# Interface edits in a nanobody directed at a DUF6894 protein

The surface covered by the nanobody combined a helical face, parts of neighbouring strands and a stretch of loop near the target's N terminus. The target was a DUF6894 domain-containing protein from Rubellimicrobium rubrum, and the sequence used may represent one domain of it. All structures and effects on binding were computed rather than measured.

Target sequence: MPRYFFNIEDDRHLSDQVGVVLPDLEAARVTAVATSGAIIKDHAKRFWPDPNWKMRVTDEQGSIVCDLSFTGTVGAS

Starting nanobody: EVQLVESGGGLVQAGESLRLSCAASGSISIGFIVGWYRQPPGKQREGVAAINLFGGTKYAESVKGRFAISKANAKNTVYLQMNSLRPEDTAVYYCKVDTWSADYWGQGTQVTVSS

Residues were numbered sequentially along each chain, not by an antibody scheme, and all edits were to the binder. In the starting model, CDR1 residue S29 hydrogen-bonded to target D42, and binder F32 lay against target I8, L14 and D16. In CDR2, N52 hydrogen-bonded to target D16 and the G19 backbone, while binder L53 and F54 together covered target F6, V20, T31, T35 and I39. CDR3 reached target R12, L14, I39 and H43.

## 1. D98E and T99P

The first mutant changed two adjacent CDR3 residues: D98, which grazed target L14, and T99, which made a backbone hydrogen bond to target R12. Its predicted affinity was higher than that of the starting design, and it became the running best.

E98 had no stable contact, and P99 only brushed target L14. Binder F32 gained target S15, binder F54 exchanged target T31 for I39 and M55, and binder D103 lost its salt bridge to target R12. The benefit may have come from this repacking, but neither edit could be credited alone.

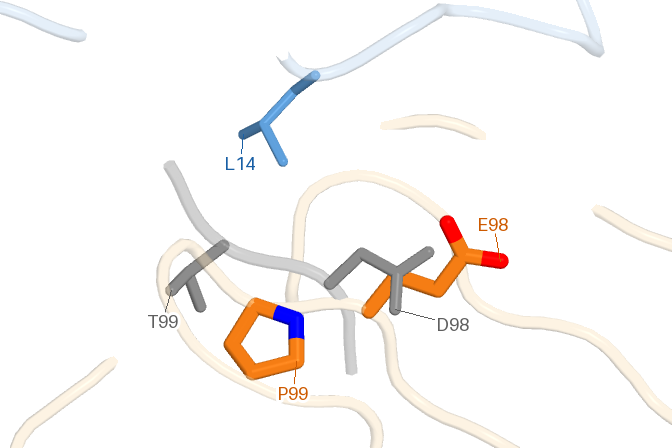
T99P and D98E near target L14, with old side chains in gray, new ones in orange and target residues in blue. Throughout, dashed lines are the polar contacts of just the one model drawn; the discussion ignores those that don't recur across predictions.

## 2. I33M, G56L and W100V

Binder I33 (CDR1) had rested on target V18, and G56 (CDR2) had skimmed target V18, G19 and V20. W100 (CDR3) had covered target I8, L14, I39 and H43, with hydrogen bonds to R12 and H43. When evaluated, the combination severely hurt predicted binding, and it was discarded.

The mutant could not be placed reliably on the target. Leucine may have crowded the target loop, and valine offered less surface than tryptophan, but the three effects were inseparable.

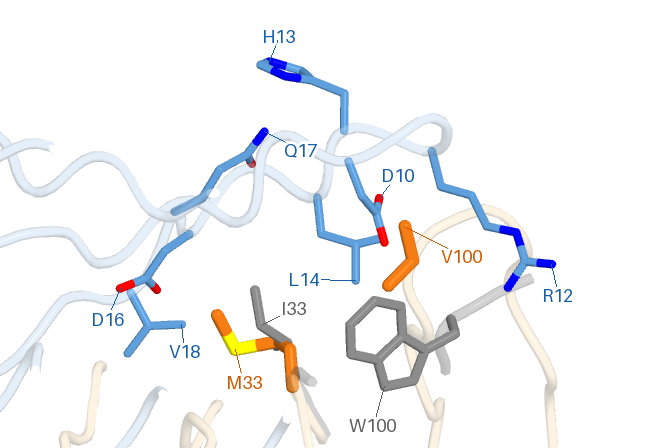
W100V and I33M, laid onto the earlier design's pose, with target D10, R12, L14, D16 and V18.

## 3. A50Y and L53I

In CDR2, A50 had made marginal contact with target V18, and L53 had leaned on target I39. In this binder, A50Y with L53I did not appreciably alter predicted binding, and the running best was unchanged.

Y50 still only grazed target V18, and I53 kept target I39. Apparently the added ring found little to engage, and one aliphatic side chain stood in for another.

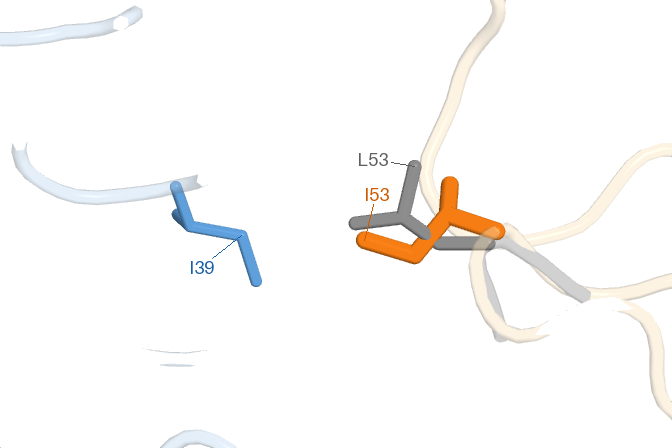
L53I beside target I39.

## 4. W100K

This edit put lysine in place of the CDR3 tryptophan that lay across target I8, L14, I39 and H43 and hydrogen-bonded to R12 and H43. Set against the running best, the mutant was superior in predicted binding, and W100K was carried forward.

K100 had no persistent partner in this model, although binder P99 settled onto target L14. The contacts did not explain why giving up so much packing was favourable.

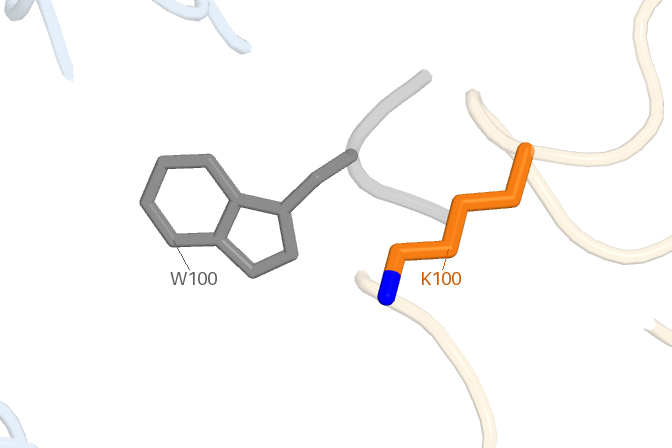
W100K, with the old binder laid onto the new pose and no target residue close enough to draw.

## 5. G56D

Aspartate replaced the CDR2 glycine that lay at the edge of target V18, G19 and V20. The mutant's computed affinity was far lower than that of the running best, and the edit was rejected.

No dependable pose emerged, as with the earlier mutant containing G56L. Position 56 may have lacked room for a side chain, or required a backbone conformation that glycine adopts most easily.

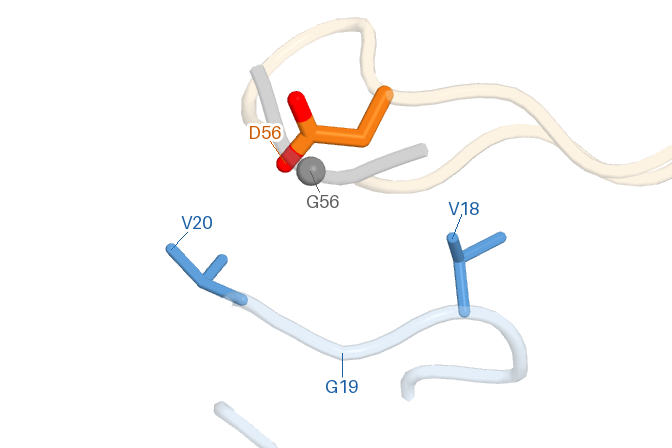
G56D with target V18, G19 and V20.

## 6. G31P, L53I and P99T

Binder G31 in CDR1 had no stable contact, whereas L53 touched target I39 and P99 touched target L14. Binding was evaluated for the three edits together, which were predicted to help, and all were retained.

P31 also lacked a stable contact, I53 moved to target T35, and the restored T99 recovered its backbone hydrogen bond to target R12. Binder I30 gained packing and a backbone hydrogen bond with target D42, and binder F32 reached target I39. The contacts of binder F32, I33 and F54 with target S15, V18 and I39, respectively, disappeared. Proline may have stiffened CDR1 in a useful shape, but its contribution was not isolated.

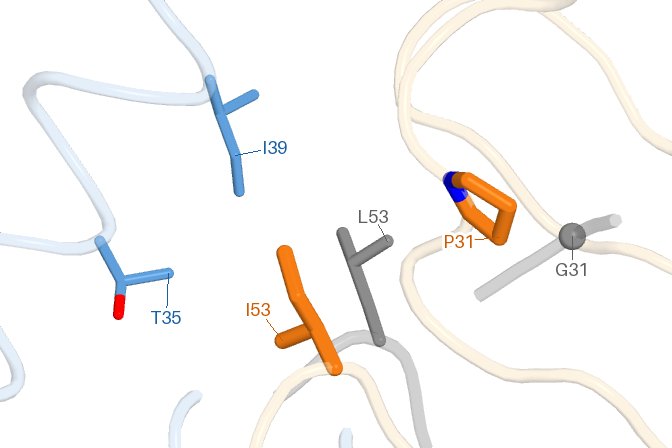
L53I and G31P with target T35 and I39.

## 7. D103Y

In the running best, CDR3 residue D103 again formed a salt bridge with target R12. D103Y reduced predicted binding and was not kept.

Y103 barely reached the arginine, and binder K100 lost the packing it had by then acquired on target D10. A neutral ring probably could not replace the charge pairing in this arrangement of CDR3.

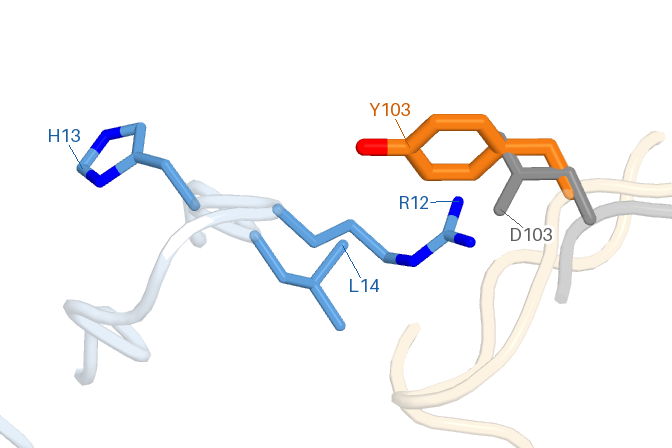
D103Y with target R12, H13 and L14.

## 8. F32W

This edit enlarged the CDR1 phenylalanine, which sat among target F6, I8, L14, D16 and I39. Compared with the running best, the mutant was inferior in modelled binding, so F32 stayed.

W32 added target T35 and M55 but left D16, and binder E98 lost a contact with target L14. The larger ring reached farther, yet presumably fitted the mostly hydrophobic patch less well.

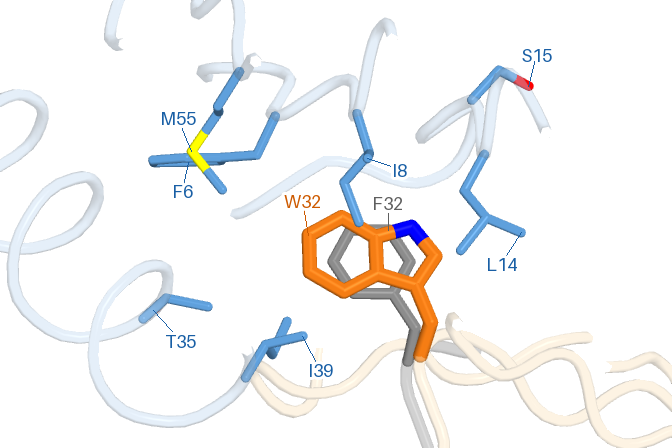
F32W with target F6, I8, L14, T35, I39 and M55.

## 9. F32D

The same phenylalanine, with the same target neighbours, was changed to aspartate. Predicted affinity fell far below that of the running best, and the edit was dropped.

D32 retained only target L14, and the pose shifted. Binder I30, I53 and F54 lost interactions with target D42, T35 and T31, respectively, while new contacts formed with target R3, V18 and M55. A short carboxylate was probably ill suited to a nonpolar patch bordered by the target's acidic D16.

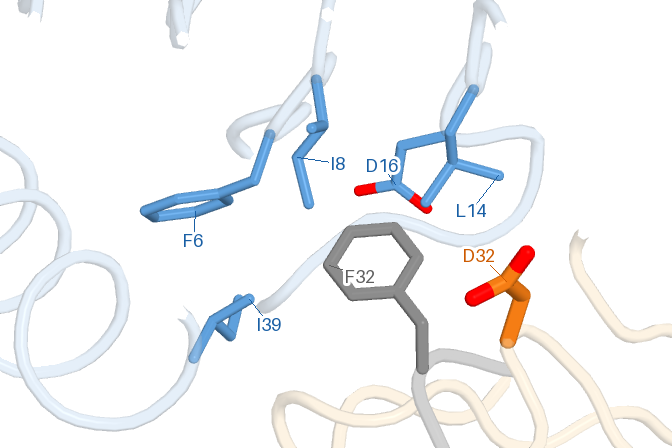
F32D with target F6, I8, L14, D16 and I39.

## 10. I30K

CDR1 residue I30 had both pressed against target D42 and made a backbone hydrogen bond to it. On evaluation, I30K greatly hurt predicted binding and was set aside.

K30 kept the hydrogen bond but lost the packing, and it formed no salt bridge with the aspartate. The branched hydrophobic side chain seemed to matter more here than a nearby opposite charge.

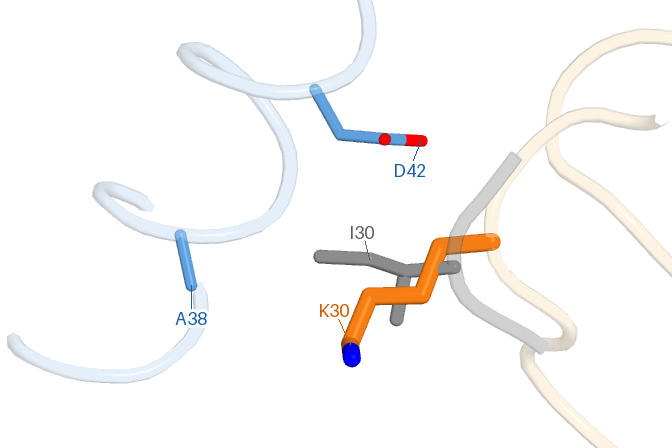
I30K with target A38 and D42.

## 11. K100H

By this stage binder K100 formed a salt bridge with target D10, lay against target I39, H43 and W53, and made a backbone hydrogen bond to target R12. In this binder, K100H weakened computed binding, and lysine was retained.

H100 kept the backbone bond and most of the packing, and it hydrogen-bonded to target D10, H43 and W53. The salt bridge was gone, suggesting that a largely neutral histidine did not make up for the lost charge.

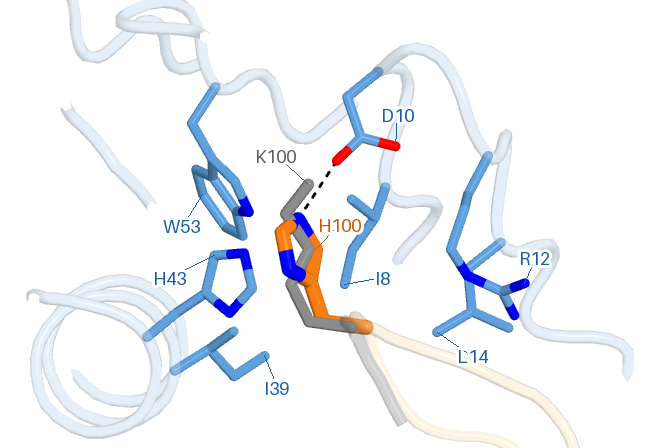
K100H with target D10, R12, I39, H43 and W53.

## 12. F32Y and S101T

Binder F32 had contacted target F6, I8, L14, D16 and I39, while S101 in CDR3 had hydrogen-bonded to target H43 and R46. Against the running best, the double mutant's predicted binding was far inferior, and neither edit was kept.

Y32 lost target F6 and D16. T101 lost both hydrogen bonds and merely brushed target R12. A hydroxyl in the nonpolar patch, an extra methyl group in CDR3, or both could have been responsible.

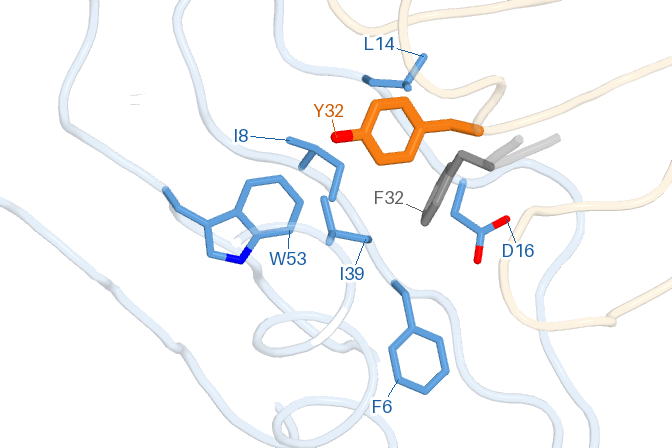
F32Y with target F6, I8, L14, D16, I39 and W53.

## 13. F54L

Leucine replaced the CDR2 phenylalanine that rested on target F6, V20, T31 and T35. The mutant's expected affinity was higher, and it became the running best.

L54 touched the same residues, so the contacts alone did not account for the gain. The smaller side chain may have fitted more easily between the target's helix and loop.

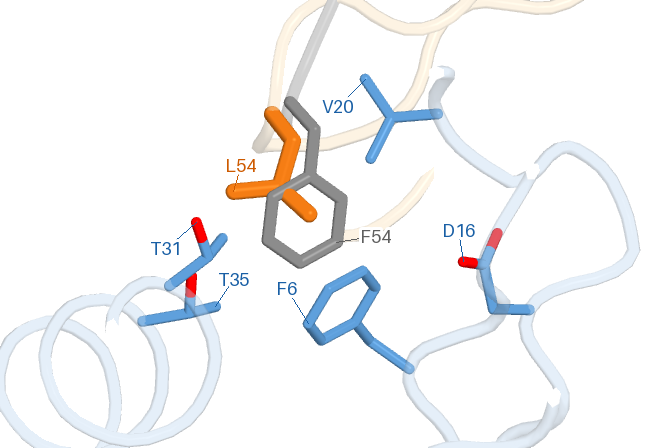
F54L with target F6, D16, V20, T31 and T35.

## 14. T99L and A102R

Both CDR3 residues faced target R12, T99 through a backbone hydrogen bond and A102 through a glancing contact. Evaluated together, the edits were predicted to hurt binding severely and were discarded.

Both interactions with target R12 survived. Elsewhere, binder I30 and F32 lost target I39 and binder L54 lost target T31, although F32 gained target S15. Repulsion between the two arginines or the bulk of leucine might have disturbed the neighbouring loops.

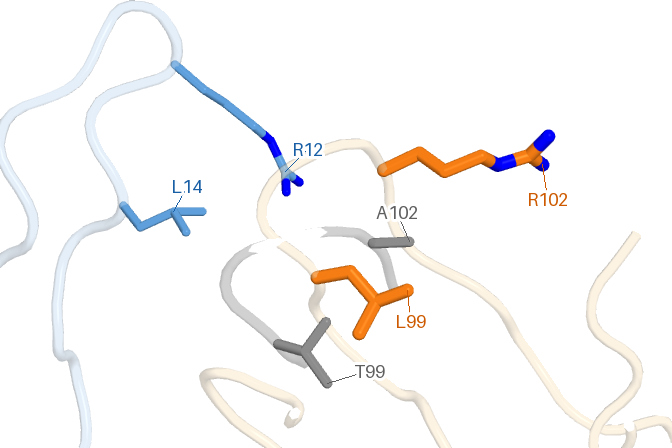
T99L and A102R with target R12 and L14.

## 15. S29H and I53W

In the running best, S29 in CDR1 only grazed target D42, and I53 in CDR2 lay on target I39. S29H with I53W boosted predicted binding, and both edits were carried forward.

H29 pressed against target D42 and hydrogen-bonded to it. Binder W53 covered target F6 and I39 and hydrogen-bonded to T35. CDR1 also rearranged its contacts: I30 gained target A38 and a backbone hydrogen bond to H43, binder P31 reached target I8, and binder F32 left target I8, L14 and D16. Both new rings combined packing with a polar bond, a plausible source of the gain, though neither was tested alone.

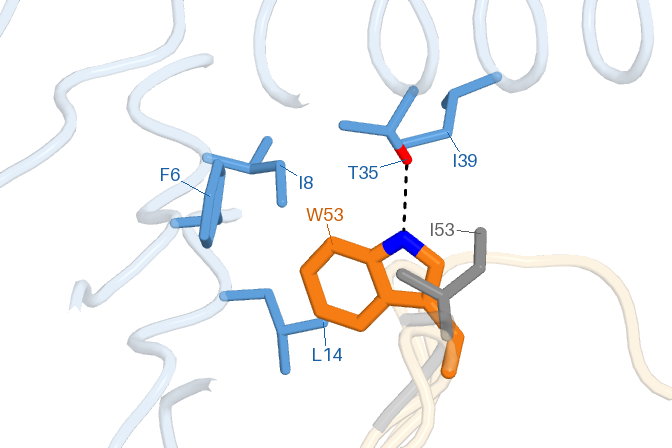
I53W with target F6, I8, L14, T35 and I39.

## 16. L54F and K58A

In CDR2, L54 had contacted target F6, V20 and T31, and K58 had hydrogen-bonded to the backbone of target Q17. This mutant's modelled binding was far inferior to that of the running best, and it was rejected.

F54 traded target T31 for T35, and A58 only skimmed target V18. Binder H29 lost target D42, binder I30 exchanged packing on target A38 for H43, and binder F32 returned to target I8 and L14. The result agreed with the earlier preference for leucine at position 54, but loss of the lysine's hydrogen bond may also have contributed.

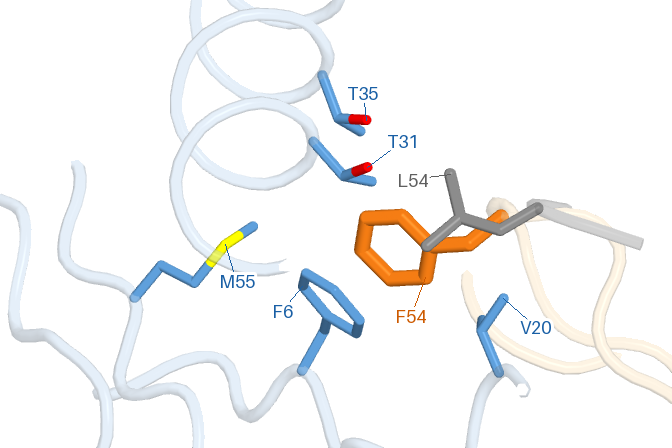
L54F with target F6, V20, T31, T35 and M55.

## The final design and the target's preferences

The best design overall was mutant 15, which carried S29H, G31P, L53W, F54L, D98E and W100K relative to the start. Its predicted binding was far better than that of the starting nanobody, and its interface was modelled with confidence.

Final nanobody: EVQLVESGGGLVQAGESLRLSCAASGSIHIPFIVGWYRQPPGKQREGVAAINWLGGTKYAESVKGRFAISKANAKNTVYLQMNSLRPEDTAVYYCKVETKSADYWGQGTQVTVSS

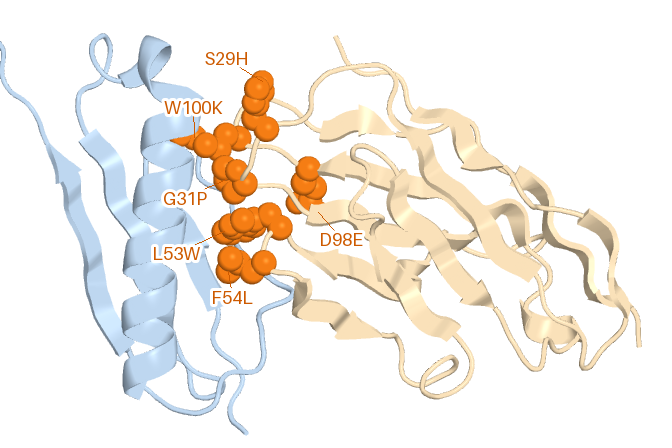
The whole final complex, with the target in pale blue, the binder in pale orange and side chains that differ from the start as orange spheres.

The predictions favoured a closely fitted hydrophobic centre built from CDR1 and CDR2. Binder I30 and P31 covered target I8, L14, A38 and I39. A large aromatic residue at binder position 53 spanned target F6 and I39, while leucine, preferred to phenylalanine at position 54, met target F6, V20 and T31. Polar partners surrounded this centre: binder H29 with target D42, N52 with target D16 and G19, T57 with target R3, K58 with target Q17, and a positively charged K100 with target D10.

The predictions also favoured keeping binder G56, D103 and F32, although the last two were tested only before the final rearrangement of contacts. They argued against lysine at binder position 30, a larger or acidic residue at 32, aspartate at 56, histidine in place of lysine at 100, and tyrosine at 103. On this surface, modelled binding appeared to depend more on side-chain fit and well-placed charges than on touching as much of the target as possible.